The binder covers a patch of RsmD, a bacterial 16S rRNA (guanine(966)-N(2))-methyltransferase, where a helix lies beside a strand and the loop that follows it. Hydrophobic side chains sit there among lysines and arginines.

The target sequence: MRITGGQARGRALASFKGLNIRPTPDQVREALFNILGQNLGGKSVLDLFAGTGAMGLEALSRGARRVVFVDSAFKAISIIKKNIETCGLRERTLVLRKDLRKGLPSLDLMGGIPFDLVFIDPPYRSGILPIVMAKLVEKEILAPNAIVVAETHRKEQFDKTFGNLNLIDVRAYGDTKIHFYCAET

The starting design, an 89-residue minibinder: SEDDVITEAEYEEAEKLMKDFFEQFAEEHKGEGLSEAELVKKAAQELKRQLEERFKGIEFEDMSKEGKKSYQIMEGAVEELEFIYEELQ

The predicted pose of the binder on its target:
């Protein structure tokens, strides 16, 4: 697993050991960022269920202003911090541990700047995604026209709207669907 | 709630607790012929037991702010030892 573009391109990322289902393949992540744009300059990014931090680190490598990483597992926090150092991107990162089933951190704890881009990759079959989507819209965490990228299993069904978030695209990659939502101002 | 958010500084507290606990545990058990993996596993089990005993009978939601922080820091230290054990397999 490695960064596919930008200033940290080619940096190898540490990952979880064992029989876990692999995180988003490098090729799928590269394709997502081609859709999102080659240059994420000025973007404030939130990586929820960050895992290894690959999505948020890819965004930083491609010029994002900053990334906040959130995961509930201490082992994920350990791996995210290691990968931040590998990429040399520490200055623009914030790492928080929170059980996202219980809500999101406040915007103030996340640095006080609304997010232009949000990645959400919850555990397979957890049922968490609708809860997190609802919390995103009710807490004023999203900047105008923010993009929310939700990774789901191919068999999961999702609503076309969550408050002011409207589905604008869906891409399928093997057993994974990726839903793109845009925040209507 | 904000009481269940762990910052990077609090994560570093958990790492320090884990290291200090393991070093002391390893010293106390050095003559027992344990492998590194066995030692890490037993250290994780003991720290988890201490966590459960310290907060016995108290639901997380009923803990003070300081109690919730301490609980999550100890829980983090247990999780890190468990992760190290997994890496040794």
């Amino acid at each position: 697993m490695r960064i596919t573009g930008g200033q940290a391109r080619g940096r190898a990322l540490a990952s979880f050991k064992g029989l876990n289902i692999r995180p988003t393949p490098d090729q799928v992540r590269e394709a997502l960022f081609n859709i999102l744009g080659q240059n994420l300059g000025g973007k404030s990014v939130l990586d929820l269920f960050a895992g290894t931090g690959a999505m948020g680190l890819e965004a930083l490598s491609r010029g994002a202003r900053r990334v906040v990483f959130v995961d509930s597992a201490f082992k994920a926090i350990s791996i995210i911090k290691k990968n931040i150092e590998t990429c040399g991107l520490r200055e623009r990162t914030l790492v928080l541990r929170k059980d996202l089933r219980k809500g999101l951190p406040s915007l103030d704890l996340m640095g006080g700047i609304p997010f232009d881009l949000v990645f959400i990759d919850p555990p397979y079959r957890s049922g968490i995604l609708p809860i997190v989507m609802a919390k995103l819209v009710e807490k004023e965490i999203l900047a105008p026209n923010a993009i929310v990228v939700a990774e789901t299993h191919r068999k999961e069904q999702f609503d076309k709207t969550f408050g002011n978030l409207n589905l604008i695209d869906v891409r399928a990659y093997g057993d994974t669907k990726i839903h793109f939502y845009c925040a209507e101002t | 709630s904000e009481d269940d958010v762990i910052t990077e500084a609090e994560y570093e507290e958990a790492e320090k607790l884990m290291k200090d606990f393991f070093e002391q545990f390893a010293e106390e058990h050095k003559g027992e012929g344990l492998s590194e993996a066995e030692l890490v596993k037993k250290a994780a089990q003991e720290l988890k037991r201490q966590l459960e005993e310290r907060f016995k009978g108290i639901e997380f939601e009923d803990m003070s702010k300081e109690g919730k922080k301490s609980y999550q820091i100890m829980e983090g230290a247990v999780e890190e030892l468990e992760f190290i054990y997994e890496e040794l397999q």

Every structure and outcome here comes from computer prediction, and none from measurement.

At the start, the binder's opening loop runs along the target's strand, V95 to K98, and reaches P105, S106 and L109. The binder's first and third helices meet the target helix that carries F74, S78 and K81. Each trial makes a swap in the parent sequence, meaning the best design so far.

## Trial 1: G76Y

With G76Y, is binding to the target tightened or loosened? Loosened, by the look of the prediction. The binder's G76, in the third helix, only grazes the target's F74. With tyrosine there, the model finds no reliable arrangement, so it is only an inference that the ring lacks room.

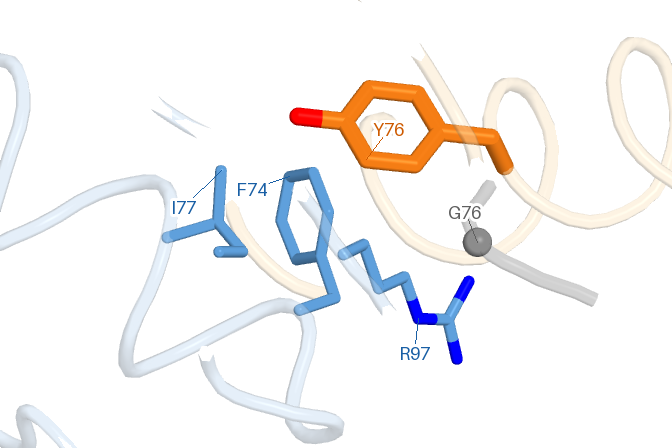
G76Y near the target's F74, I77 and R97, with the old side chain gray, the new one orange and target residues blue. Throughout, dashed lines are the polar contacts of just the one model drawn; the text counts only contacts that most of the models share.

## Trial 2: E75L

How does E75L compare with the parent sequence in affinity? It is predicted to fall short. The binder's E75, in the third helix, forms a salt bridge with the target's R97. Leucine makes no lasting contact, and the binder's E87 also stops resting against the target's K17. An acid probably suits this spot beside an arginine better than a hydrocarbon does.

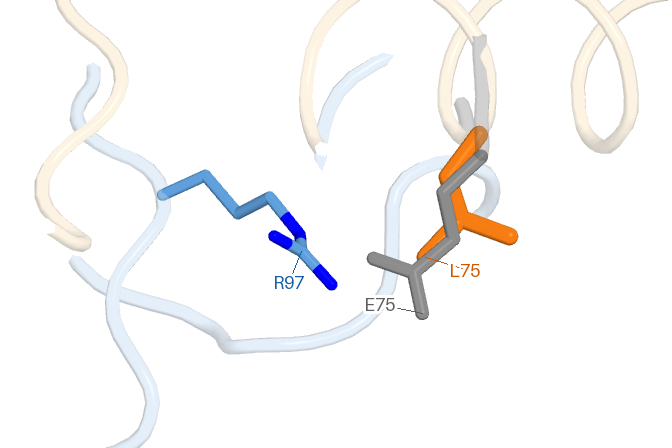
E75L beside the target's R97.

## Trial 3: E87M

Would E87M count as an affinity-maturing swap? No, it erodes predicted affinity. Near the end of the third helix, the binder's E87 lies against the target's K17 and makes a backbone hydrogen bond to it. Methionine keeps neither contact, though the cost may owe more to placing a hydrophobic group at a site that prefers a polar one.

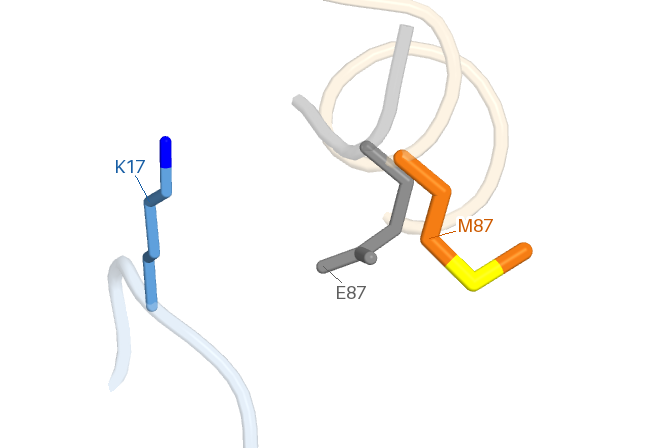
E87M beside the target's K17.

## Trial 4: E86Q

What is the verdict on E86Q? Detrimental, as computed. The binder's E86, in the third helix, brushes the target's K17 and K75, whereas glutamine has no stable partner. A salt bridge appears between the binder's E61 and the target's K102, but the design still slips. Perhaps a negative charge near lysines helps even without close contact.

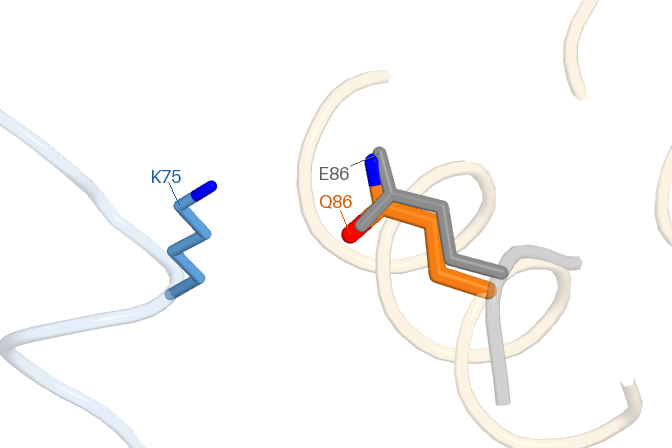
E86Q beside the target's K75.

## Trial 5: E75W

Is E75W better, worse or a tie? Worse, in the prediction. Tryptophan removes the binder's acid that pairs with the target's R97, and the variant cannot be placed with confidence. Both leucine and tryptophan do worse here, which suggests that hydrophobic bulk is a poor substitute for glutamate.

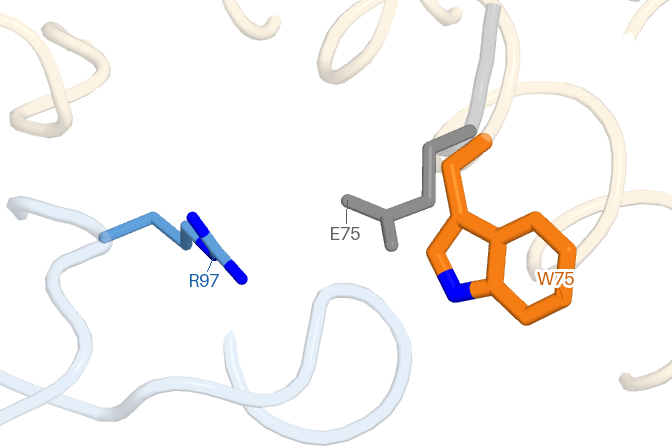
E75W beside the target's R97.

## Trial 6: V5M

Does V5M tighten or loosen binding? It loosens modelled binding greatly. The binder's V5, in the opening loop, nestles among the target's L96, K98, P105 and L109. Methionine yields no dependable structure to inspect, but a plausible reading is that this hollow fits a short, branched side chain and cannot take a long one.

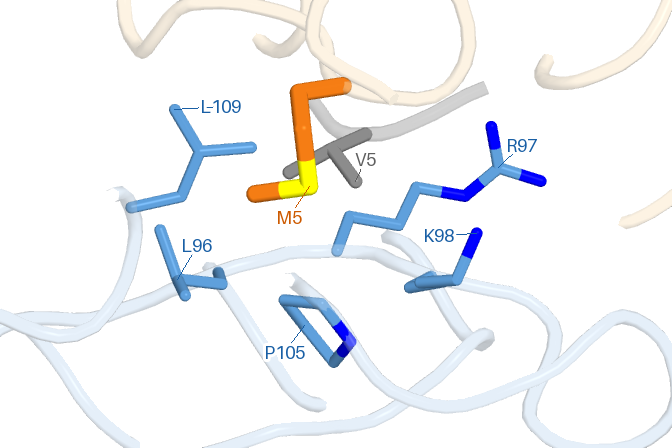
V5M among the target's L96, R97, K98, P105 and L109.

## Trial 7: V5R

How does the affinity of V5R compare with that of the parent sequence? It is expected to fall far short. Again the geometry is uncertain. Arginine is much longer than valine and would bring a positive charge to the target's L96, P105 and L109, right beside K98. Excess length could explain both swaps at this position, with charge an added burden here.

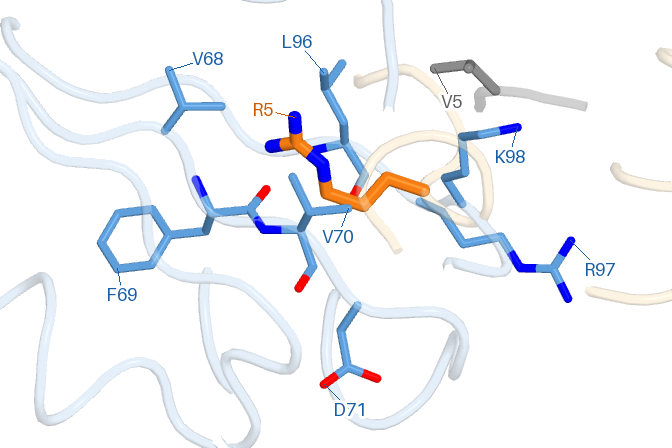
V5R laid onto the earlier design's pose, with target residues including L96, R97 and K98.

## Trial 8: Y11F

Would Y11F mature affinity? Yes, predicted affinity rises by a large margin. The binder's Y11, in the first helix, presses against the target's F74, I77, S78 and K81 and hydrogen bonds to S78. Phenylalanine keeps the packing and gives up the bond. This largely nonpolar seat may not repay the cost of taking a hydroxyl out of water.

Elsewhere, the binder's E8 gains a salt bridge to the target's R90, while the binder's S1 loses its backbone hydrogen bond to the target's K98, and the binder's E79 its salt bridge to the target's R97. Y11F is carried forward.

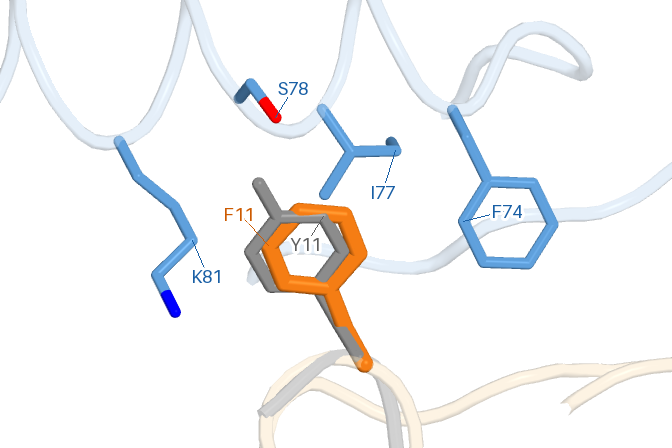
Y11F against the target's F74, I77, S78 and K81.

## Trial 9: E2D

And the verdict on E2D? Beneficial, according to the model. In the opening loop, the binder's E2 hydrogen bonds to the target's S106 and leans on L109. Aspartate does the same and adds a hydrogen bond to the backbone of S106, probably because the shorter side chain holds its carboxylate at a better distance. E2D joins Y11F in the parent sequence.

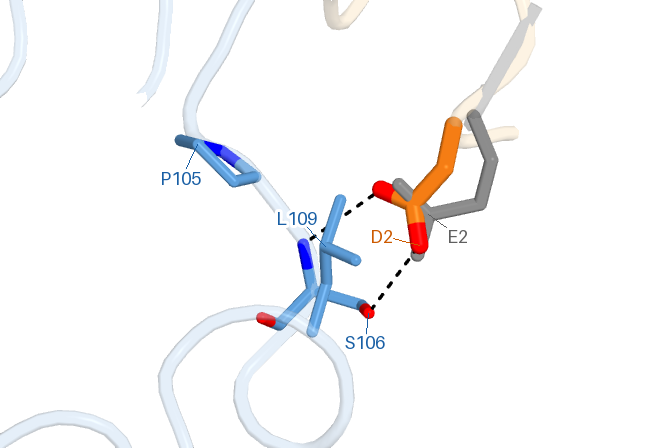
E2D near the target's P105, S106 and L109.

## Trial 10: E87Q

Should we call E87Q better, worse or a tie? A predicted tie, so the parent sequence keeps E87. Glutamine loses the backbone hydrogen bond and the packing with the target's K17, just as methionine does. Those contacts therefore seem dispensable. Polarity may be what separates the swaps, although they are made in different parent sequences.

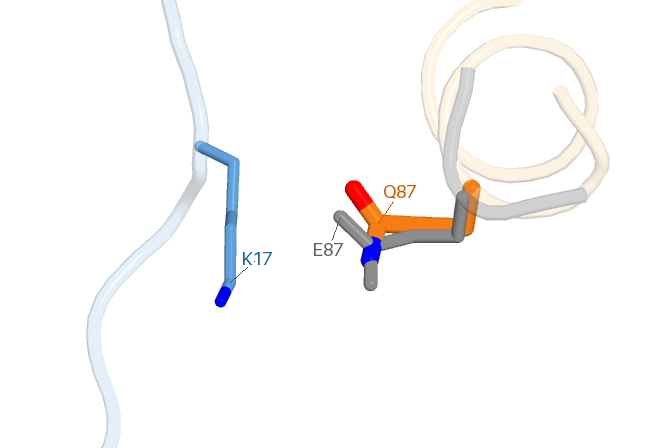
E87Q beside the target's K17.

## Trial 11: F11K

With F11K, is binding tighter or looser? Much looser, the prediction says. Lysine still lies along the target's F74, I77 and S78, and it hydrogen bonds to S78. However, it loses contact with the target's K81, and the binder's E12 loses its salt bridge to that residue. Like charges may be repelling, and a thin chain probably covers this surface less well than a ring.

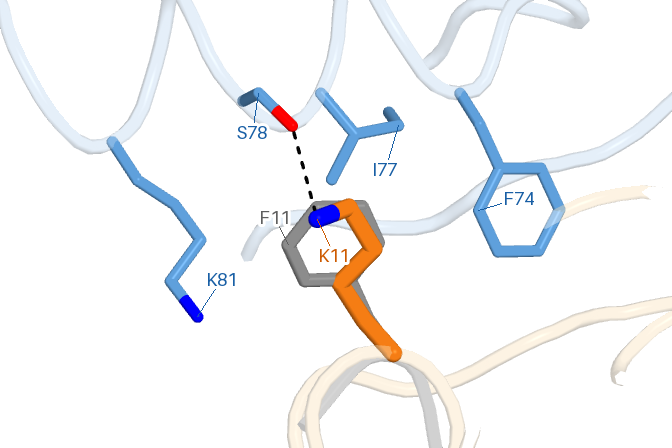
F11K against the target's F74, I77, S78 and K81.

## Trial 12: D4L

How does D4L measure up to the parent sequence? Its computed affinity falls far short. The binder's D4, in the opening loop, forms a salt bridge with the target's K98. Leucine instead rests against the target's K98 and K102, and the bridge from the binder's E75 to the target's R97 also disappears. Nonpolar contact with these lysines apparently cannot replace charge pairing.

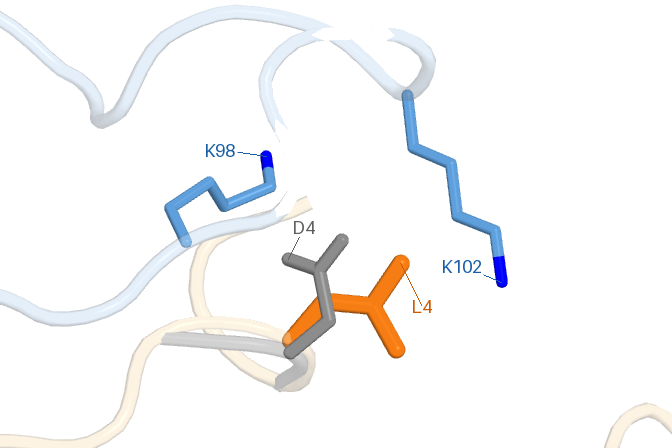
D4L near the target's K98 and K102.

## Trial 13: I6E

Is I6E an affinity-maturing swap? No, it sharply erodes modelled affinity. In the opening loop, the binder's I6 sits against the target's F74 and R97, with a backbone-to-backbone hydrogen bond to R97. Glutamate keeps the R97 contacts and adds a salt bridge there, but leaves F74.

The binder's F11 also shifts from the target's S78 and K81 toward V95 and R97. The binder's E8 stops packing against the target's V95, and the binder's E61 pairs with the target's K102. The new salt bridges seem unable to make up for lost hydrophobic cover and displaced neighbours.

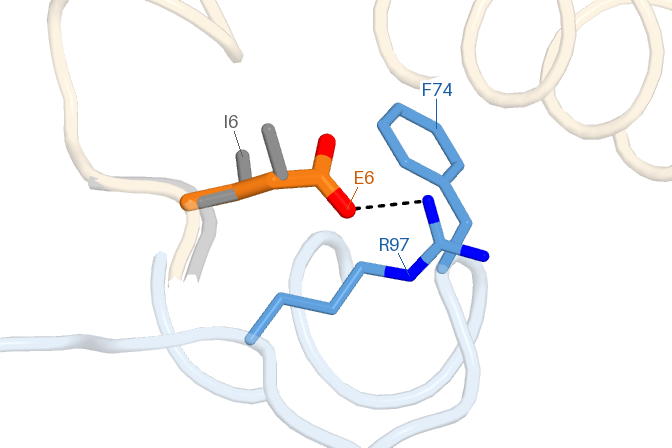
I6E beside the target's F74 and R97.

## Trial 14: E8L

What verdict does E8L earn? Neutral, as predicted, and it is not kept. In the parent sequence, the binder's E8, in the first helix, forms a salt bridge with the target's K81, touches V95 and hydrogen bonds to its backbone. Leucine lies against both residues and bonds to V95 backbone to backbone. The target's K81 loses the binder's F11, but gains packing from the binder's E12 and a salt bridge from its E15. These exchanges may roughly cancel.

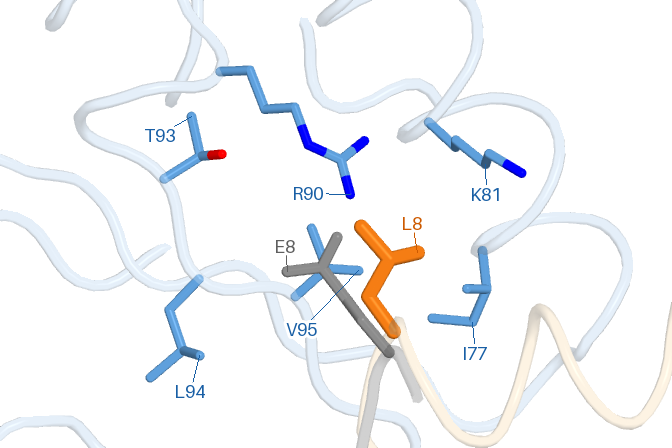
E8L with target residues including K81, R90 and V95.

## Trial 15: E8D

Better, worse or a tie for E8D? Worse, by computation. Aspartate keeps the salt bridge to the target's K81 but loses hold of V95, and the binder's E12 loses its own bridge to K81. Set beside the leucine result, this suggests that reaching the target's strand matters more at position 8 than carrying a charge.

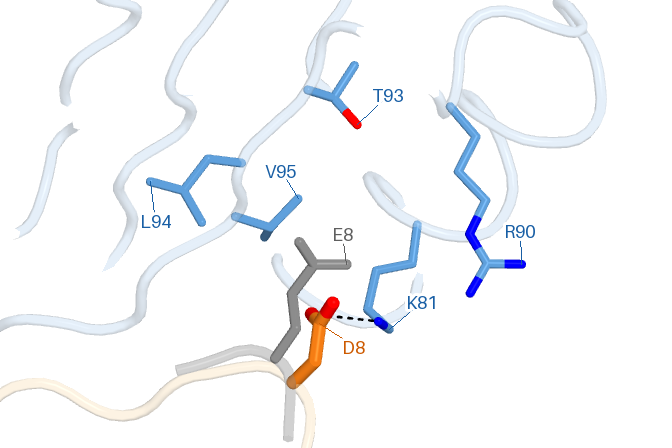
E8D with target residues including K81, R90 and V95.

## Trial 16: E80L

Does E80L tighten or loosen the hold on the target? It tightens it, going by the prediction. The binder's E80, in the third helix, only skims the target's F74, whereas leucine settles against the ring. A nonpolar side chain is probably a better neighbour for that aromatic surface than a carboxylate. E80L is carried forward with E2D+Y11F.

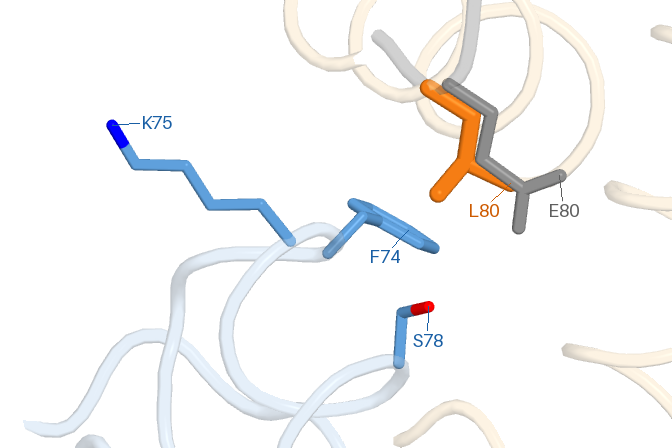
E80L near the target's F74, K75 and S78.

## Trial 17: Q72L

How does Q72L compare with the parent sequence? It matches it closely in predicted affinity and is not adopted. At this position in the binder's third helix, glutamine and leucine alike make only glancing contact with the target's F74 and R97. The binder's D4 gains packing against the target's K98, while the binder's E75 loses its bridge to the target's R97. The changes may offset each other, or that bridge may matter little in this setting.

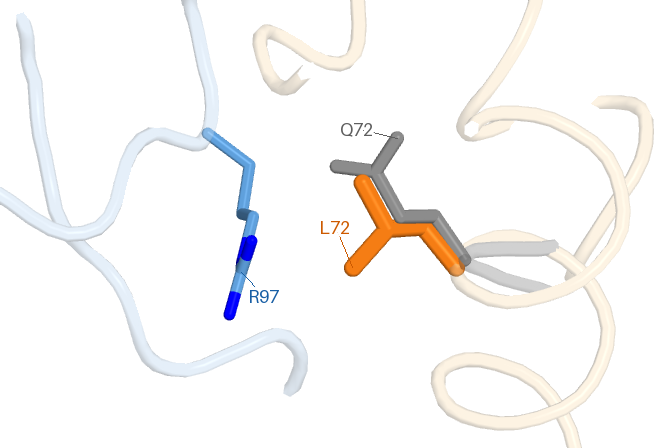
Q72L beside the target's R97.

## What the target asks of a binder

The best design is E2D+Y11F+E80L, which ranks far above the start and has a confidently predicted interface.

Its sequence: SDDDVITEAEFEEAEKLMKDFFEQFAEEHKGEGLSEAELVKKAAQELKRQLEERFKGIEFEDMSKEGKKSYQIMEGAVELLEFIYEELQ

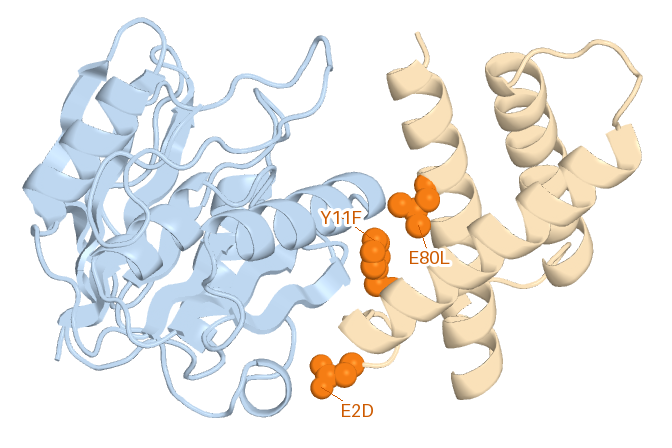
The whole final complex, with the target pale blue, the binder pale orange and the side chains of E2D+Y11F+E80L as orange spheres.

The predictions favor a hydrophobic center with closely fitted side chains. The binder's V5 fills the hollow by the target's L96, P105 and L109, while the binder's I6, F11 and L80 gather around the target's F74. Position 11 does best with a plain aromatic ring, and the backbone of position 6 pairs with the target's strand.

Around that center they favor acids. The binder's D2 hydrogen bonds to the target's S106, and the binder's D4, E12, E75 and E86 pair with the target's K98, K81, R97 and K75, respectively. Binder position 8 seems to need enough reach to meet the target's V95, position 87 accepts glutamate or glutamine, and position 72 tolerates leucine.

The predictions argue against long side chains at binder position 5, charged replacements at 6 or 11, a shorter acid at 8 and a bulky ring at 76. They also disfavor neutralizing the binder's E86, or trading its acids at 4, 75 and 87 for hydrophobic residues.